# Antibody changes against a methyltransferase DNA binding domain

The target is the methylated-DNA-[protein]-cysteine S-methyltransferase DNA binding domain-containing protein from the Terrabacteria group.

Target sequence: MADKGFFGRVYDVVRQVPRGRVATYGQVAAMTGEPRRARYVGFAMHQSPGMAGGVPCHRIVFADGRLAPGFAFGGPDAQRDLLEGEGVGFLPDGRVDLAHFRWEA

Starting antibody Fv, numbered sequentially along each chain: VH: EVQLVQSGAEVKKPGSSVKVSCKASGYDITELATHWVRQAPGQGLEWIGEILPPVDFTKYNQKFKDRATLTVDKSTSTAYMELSSLRSEDTAVYYCARAEYEDMIFKLDVWGQGTLVTVSS VL: DIQMTQSPSSVSASVGDRVTITCKASQSVGYNLAWYQQKPGKSPKLLIYKASNLQSGVPSRFSDSGSGTDFTLTISSLQPEDFATYFCQQKLFGVLTFGGGTKVEIK

Predicted structure:
């Protein structure tokens, strides 16, 4: 099997996050077998083809549930719109309700 | 202090290659992305590509994909940009820059001093 | 590829003037836009990123606004050291694009 690299493994994990759920950058890194590389998961998100290439990057949030100000496909407002359209719930302060919506792979 | 120090100016003939070095101090160049950007005389900034050593990632501006090669030497903390098949239009100042992200916002926060490459017959 | 249209290409101004520079992207970049200052013979220097986050050591007279496609850099009271060329920059789909630059000159 050809090595798809770290970014490819990141995208494989992100594709698994179900509609209506979120995962954190650290969770994605851990699932690639590289739990200390959460920083580089963010780099991968900026290279992602997004939903057009079947990678639901909008489902990845910070460990505290914050949306990404640098979300590459229209910023945090666009990310929120996509998640709300999937039924993801938010706390009053704008963070995702991780207790109810974090993906339990 | 974080610094990027580049190799000196070069004069090259058309059809040849140039290899510009960019030595990092004050941080580990193998942990962050290094970008290369050029500026032709009197012109704006043009992105050449990036290299991210921790995950063996490189990406090139399509304009340069067939002529540019980006590498990093971990033992010397030095990034390199090689541009082949030089033309007079490649005359420019070439910069390396360190990429950083804050809250997923991309920025180039530290720049080298620039390397003038002159391509003339 | 995303195109960045920066205007004006130059502006003549006096010390104390308010200077406004605009950058327009051909498609939405969210908040993924940074501003750089370049003085003659020098490399670019990061000024502002993430809508009003000043890089360390950058004077508070520099500010930006906007999101999506339309962005503005403002110098509230121009100082002698601010005469330079300013560039916007975005990264989307892994590709960096710079605006064409705005030269701020002494009137």
């Amino acid at each position: 099997m050809a090595d798809k690299g770290f970014f490819g493994r990141v995208y494989d994990v992100v594709r698994q996050v179900p509609r209506g759920r979120v995962a954190t950058y650290g969770q994605v890194a851990a699932m690639t077998g590289e739990p200390r590389r959460a920083r580089y998961v963010g780099f991968a998100m900026h290279q992602s083809p997004g939903m057009a290439g079947g990678v639901p990057c909008h489902r990845i949030v910070f460990a505290d549930g914050r949306l990404a100000p640098g979300f590459a496909f229209g910023g945090p407002d666009a990310q929120r719109d996509l998640l709300e359209g999937e039924g993801v719930g938010f706390l009053p302060d704008g963070r995702v309700d991780l207790a109810h919506f974090r993906w339990e792979a | 202090e974080v610094q990027l120090v580049q190799s000196g100016a070069e004069v090259k003939k058309p059809g040849s290659s140039v290899k510009v070095s960019c030595k990092a101090s004050g941080y580990d160049i193998t942990e962050l992305a290094t970008h290369w950007v050029r500026q032709a005389p009197g012109q704006g900034l043009e992105w050449i590509g990036e290299i991210l050593p921790p995950v063996d990632f490189t990406k090139y501006n399509q304009k340069f994909k067939d002529r540019a090669t980006l590498t990093v030497d971990k033992s010397t903390s030095t990034a390199y940009m090689e541009l082949s098949s030089l033309r007079s239009e490649d005359t420019a100042v070439y910069y390396c820059a360190r990429a950083e992200y804050e809250d997923m916002i991309f920025k180039l926060d530290v720049w080298g001093q620039g390397t003038l490459v002159t391509v003339s017959s | 590829d995303i195109q960045m249209t920066q205007s004006p290409s130059s502006v003549s101004a006096s010390v104390g003037d308010r200077v406004t520079i605009t950058c327009k992207a051909s498609q939405s970049v969210g908040y993924n836009l940074a501003w750089y200052q370049q003085k003659p013979g020098k490399s670019p220097k990061l000024l502002i990123y993430k809508a009003s986050n000043l890089q360390s050591g950058v004077p508070s007279r520099f500010s930006d606004s906007g999101s999506g496609t339309d962005f503005t850099l403002t110098i509230s009271s121009l100082q002698p050291e601010d005469f330079a060329t300013y560039f916007c920059q975005q990264k989307l789909f892994g590709v960096l694009t710079f605006g064409g630059g705005t030269k701020v000159e002494i009137k």

All structures and binding outcomes here are computer predictions, not measurements.

## The heavy CDR3 tip and the CDR1 loops

Step 1. What's heavy Asp103→Gly likely to do to binding?

Prediction: Likely diminish it. Glycine keeps the backbone hydrogen bond to target Gly70, but loses aspartate's salt bridge to target Arg66 and contact with Pro69, which probably explains the drop. The starting design remains the template, the best design so far, on which each change is made.

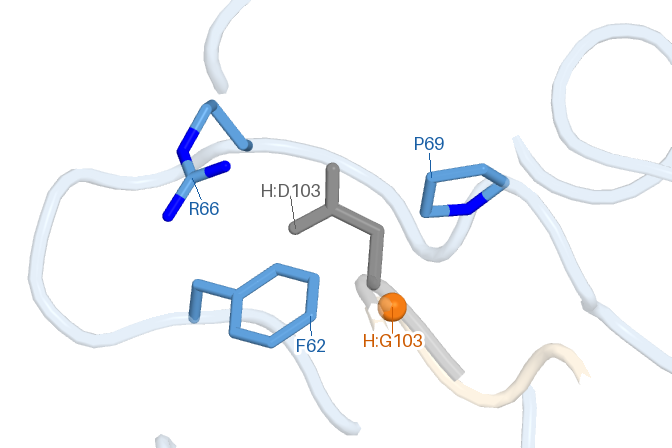
Heavy Asp103→Gly near target Arg66 and Pro69, with the old side chain gray, the new orange and target residues blue. The close-ups each come from a single predicted structure, whose polar contacts are dashed; the description keeps to bonds found in a majority of the models.

Step 2. Do heavy Leu32→Trp and heavy Lys59→Asn leave the target bound more firmly than the template does?

Prediction: No, about as firmly. Tryptophan, like leucine, only grazes target Arg39. Asparagine adds a hydrogen bond to target Gln47, and heavy Glu31 gains bonds to target Arg39 and Tyr40, but these bring no net benefit. Neither change is kept.

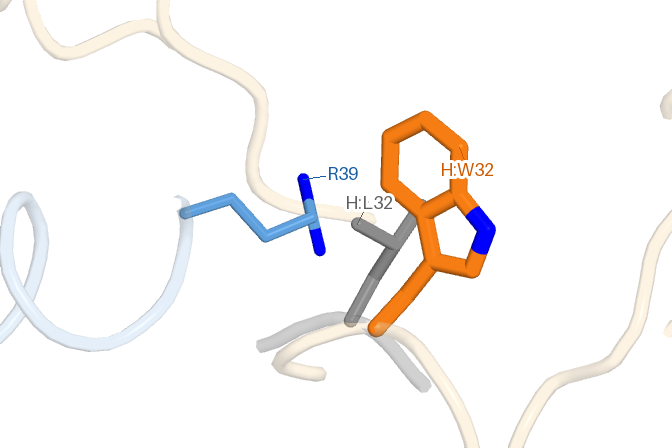
Heavy Leu32→Trp beside target Arg39.

Step 3. Would you expect light Tyr31→Val to loosen the binder's hold?

Prediction: No, the hold is essentially unchanged. Tyrosine rests against target Pro76, whereas valine only brushes target Pro69. The ring seems dispensable, and the template stands.

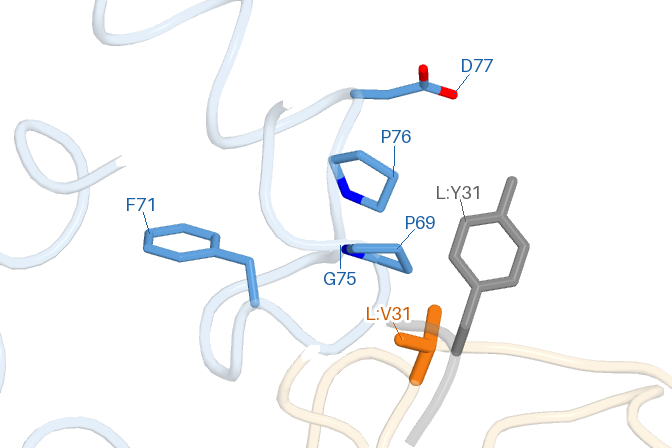
Light Tyr31→Val near target Pro69, Gly75 and Pro76.

Step 4. What's light Ser28→Thr likely to do to binding?

Prediction: Likely nothing. Serine scarcely reaches target Gly74 and threonine makes no lasting contact, so little appears to be at stake. Serine stays.

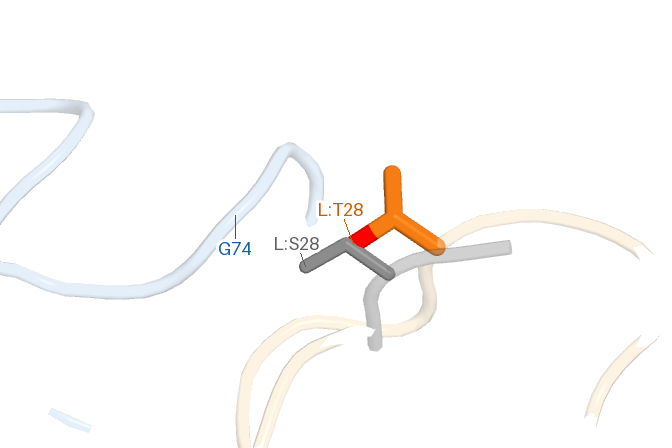
Light Ser28→Thr near target Gly74.

Step 5. Is the target held more firmly with heavy Ala33→Met?

Prediction: No, about as firmly. Methionine lies against target Phe43, which alanine only skims, but the added contact yields no evident gain. Alanine stays.

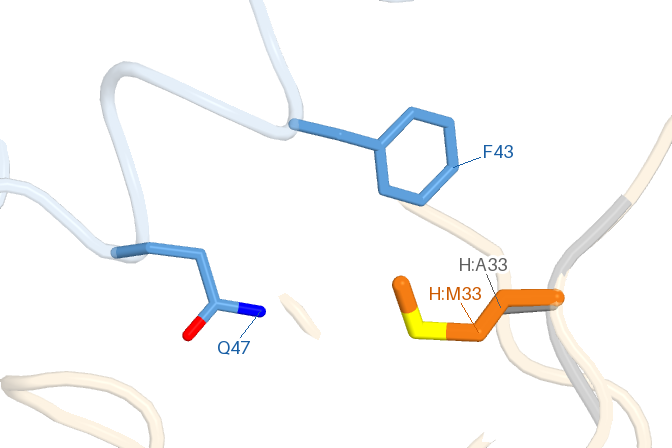
Heavy Ala33→Met with target Phe43 and Gln47.

## Heavy CDR2 and the light chain loops

Step 6. Would you expect heavy Pro54→Glu to loosen the hold?

Prediction: No, it tightens it. Glutamate preserves proline's backbone hydrogen bond to target Arg37 and its contact with target Tyr40, and adds a salt bridge to that arginine. The charge pairing plausibly outweighs a lost hydrogen bond between heavy Glu50 and target Gln47. The change joins the template.

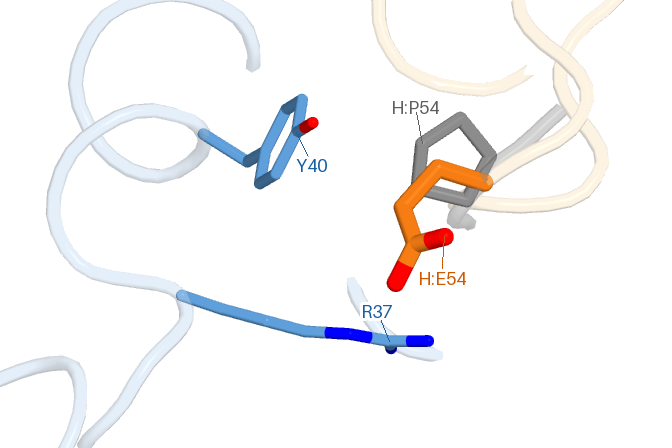
Heavy Pro54→Glu with target Arg37 and Tyr40.

Step 7. What are heavy Tyr101→Phe and light Lys91→Asp likely to do to binding?

Prediction: Likely enhance it. Tyrosine touches target Phe43 and His46, while phenylalanine retains only the first. Aspartate makes a backbone hydrogen bond with target His46, which lysine merely approaches. Shedding a hydroxyl near an aromatic ring could help, as could replacing a positive charge near histidine, but the two effects cannot be separated. Both changes enter the template.

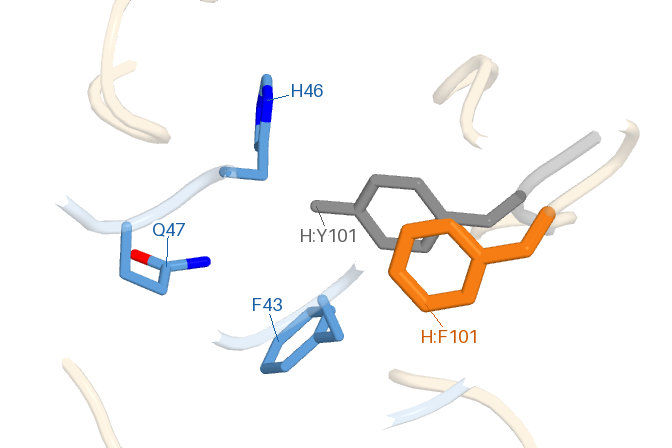
Heavy Tyr101→Phe with target Phe43, His46 and Gln47.

Step 8. Do heavy Glu50→His and heavy Leu52→Phe leave the target bound more firmly?

Prediction: No, far less firmly. Histidine leans on target Phe43, which glutamate only grazes, and phenylalanine meets target Tyr40 and Phe43 just as leucine does. Heavy Glu31 loses its backbone hydrogen bond to target Tyr40. The new rings may crowd this helix, and both are set aside.

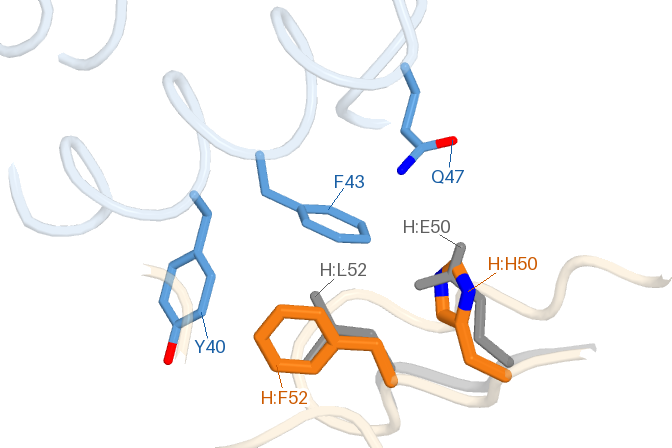
Heavy Leu52→Phe and Glu50→His with target Tyr40, Phe43 and Gln47.

Step 9. Would you expect heavy Phe57→Gly and light Gly94→Tyr to loosen the hold?

Prediction: Yes, it loosens greatly. Heavy Phe57 covers target Phe7, Phe43 and Gln47, whereas its replacement hardly reaches even Phe7. The new tyrosine meets target Pro49 in place of faint contacts with His46 and Gln47. Lost aromatic packing is a plausible cause, though tyrosine's bulk may contribute. Neither change is kept.

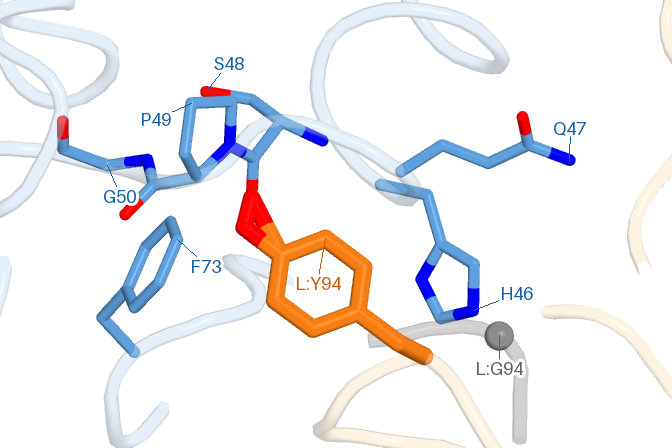
Light Gly94→Tyr near target His46, Gln47 and Pro49.

Step 10. What's light Tyr31→Asn likely to do to binding?

Prediction: Likely nothing. Contact shifts from target Gly75 to Gly74. As with valine, a smaller residue appears to serve equally well beside this loop. The template keeps tyrosine.

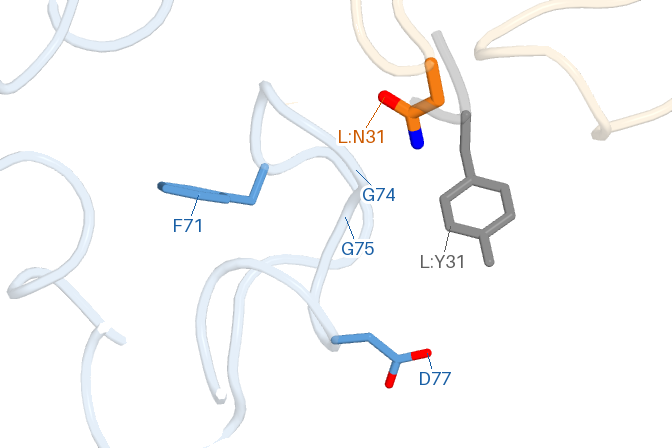
Light Tyr31→Asn near target Gly74 and Gly75.

Step 11. Do heavy Leu52→Phe and heavy Lys59→Tyr give a firmer hold than the template's?

Prediction: No, a much weaker one. Phenylalanine again keeps leucine's partners, while tyrosine gives up lysine's hydrogen bond to target Gln47. Heavy Glu54 loses its salt bridge, and heavy Glu31 its bond to target Tyr40. Heavy Leu52→Phe is suspect because it features in both this drop and step 8, but it is never tested alone. The template stands.

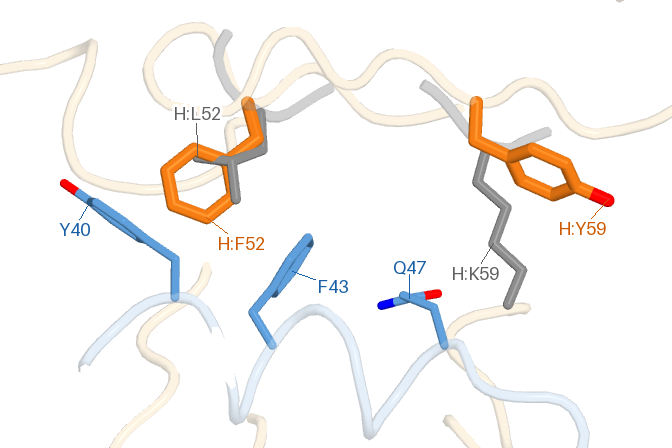
Heavy Leu52→Phe and Lys59→Tyr with target Tyr40, Phe43 and Gln47.

Step 12. Would you expect light Gly94→Ser to loosen the hold?

Prediction: No, the hold is about the same. Serine turns a faint contact with target Gln47 into a hydrogen bond, while light Phe93 parts from target Ser48 and Pro49. Gains and losses may cancel, and glycine stays.

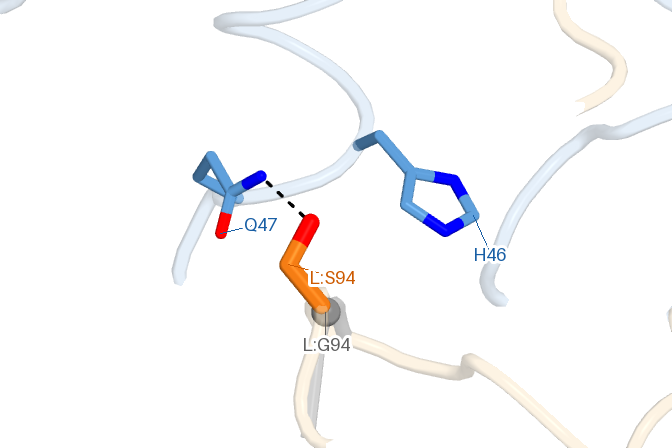
Light Gly94→Ser with target His46 and Gln47.

Step 13. What's heavy Glu50→Tyr likely to do to binding?

Prediction: Likely diminish it. Tyrosine hydrogen-bonds to target Gln47, which glutamate now only brushes, but heavy Phe57 loses contact with target Phe43. The large ring may disturb neighboring packing that is worth more than the new bond. Glutamate stays.

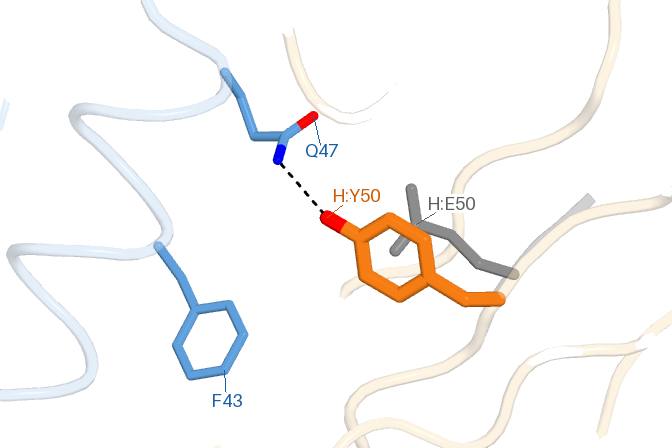
Heavy Glu50→Tyr with target Phe43 and Gln47.

Step 14. Does heavy Val55→Asp leave the target bound more firmly?

Prediction: No, less firmly. Valine nestles among target Phe6, Phe7, Arg37 and Tyr40. Aspartate forms a salt bridge to the arginine but otherwise touches only target Phe7. A charge probably pays dearly for leaving water to enter this largely aromatic patch. Valine stays.

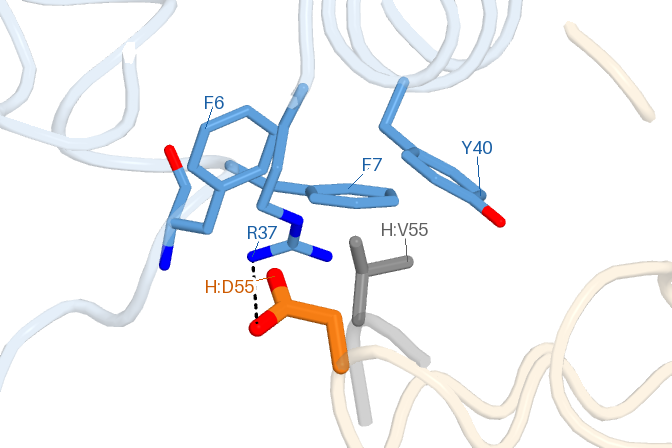
Heavy Val55→Asp among target Phe6, Phe7, Arg37 and Tyr40.

Step 15. Would you expect heavy Phe57→Ile to loosen the hold?

Prediction: Yes, it loosens. Isoleucine keeps the contact with target Phe7 but misses Phe43 and Gln47. Being hydrophobic seems insufficient without the ring's reach, which also fits step 9. Phenylalanine stays.

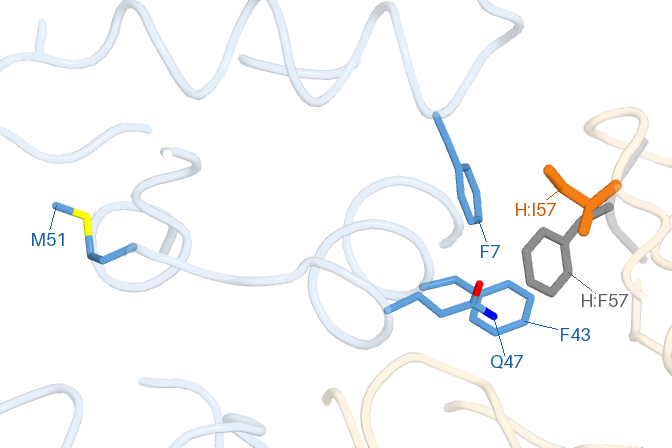
Heavy Phe57→Ile with target Phe7, Phe43 and Gln47.

## The base of heavy CDR3

Step 16. What's heavy Phe106→Glu likely to do to binding?

Prediction: Likely diminish it sharply. Phenylalanine has no persistent target contact in the template. Glutamate forms a salt bridge with target Arg39, but the antibody now sits differently on the target. The ring may support the shape of the binding loops, and it is retained.

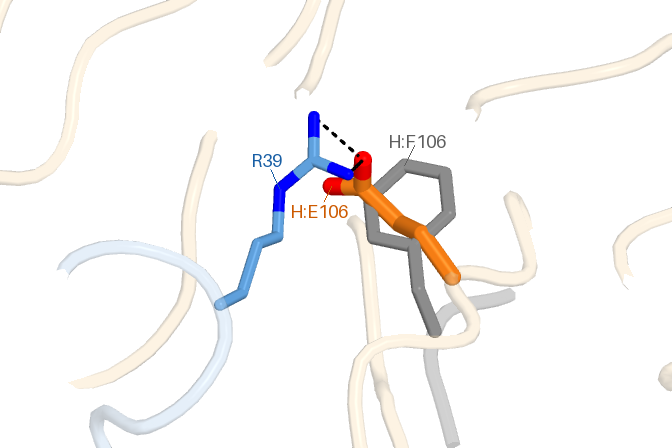
Heavy Phe106→Glu near target Arg39, with the old binder laid onto the new pose.

Step 17. Does heavy Ala99→Leu leave the target bound more firmly?

Prediction: Yes, more firmly. Alanine makes no lasting contact, whereas leucine reaches target Phe43. Heavy Ala33 also settles against that ring, and heavy Phe101 gains target Arg39 and Tyr40. Leucine probably fills a hydrophobic gap, and it joins the template.

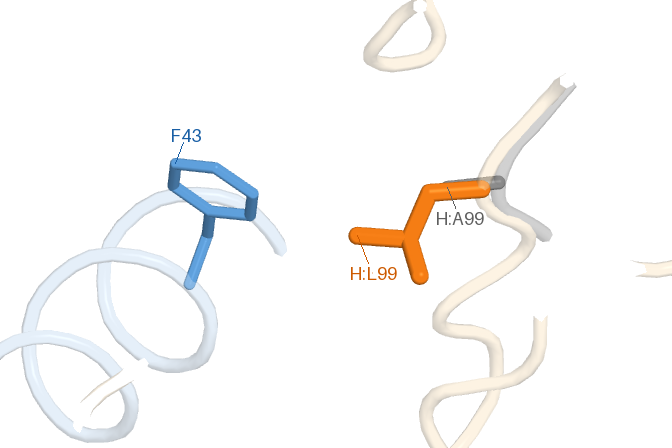
Heavy Ala99→Leu beside target Phe43.

## The whole interface

The best design combines heavy Pro54→Glu, Ala99→Leu and Tyr101→Phe with light Lys91→Asp. Its predicted binding is far better than the starting design's.

Final sequence: VH: EVQLVQSGAEVKKPGSSVKVSCKASGYDITELATHWVRQAPGQGLEWIGEILPEVDFTKYNQKFKDRATLTVDKSTSTAYMELSSLRSEDTAVYYCARLEFEDMIFKLDVWGQGTLVTVSS VL: DIQMTQSPSSVSASVGDRVTITCKASQSVGYNLAWYQQKPGKSPKLLIYKASNLQSGVPSRFSDSGSGTDFTLTISSLQPEDFATYFCQQDLFGVLTFGGGTKVEIK

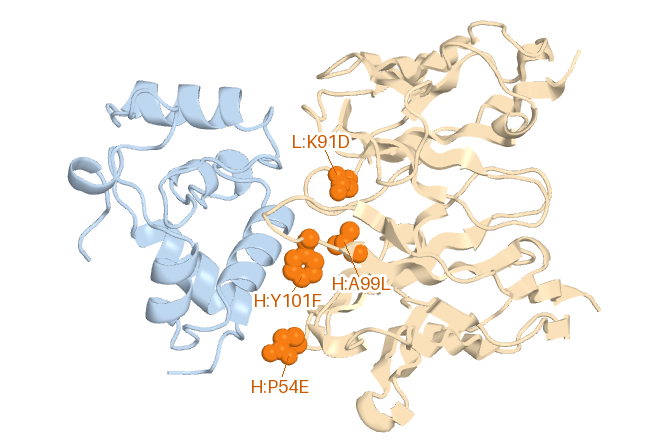
The final complex, with the target pale blue, the binder pale orange and side chains that differ from the start as orange spheres.

The predictions favor a closely fitted hydrophobic surface over target Phe7, Tyr40 and Phe43. Heavy Leu52, Val55 and Leu99 supply aliphatic side chains, and heavy Phe57, Phe101 and Phe106 supply rings, the last touching target Phe43 and His46 in the final model.

Around this core they favor an acid at heavy 54 facing target Arg37, and aspartate over glycine at heavy 103. Light Asp91 beside target His46 is favored in combination with heavy Phe101. Heavy Met104 and light Phe93 also make broad contacts, though neither is varied, while light 28 and 31 tolerate the replacements tried.

The predictions argue against an acid at heavy 55 or 106, a smaller side chain at heavy 57, and bulky rings at heavy 50 or, less certainly, heavy 52. A new salt bridge or hydrogen bond appears worthwhile only when the hydrophobic packing around it survives.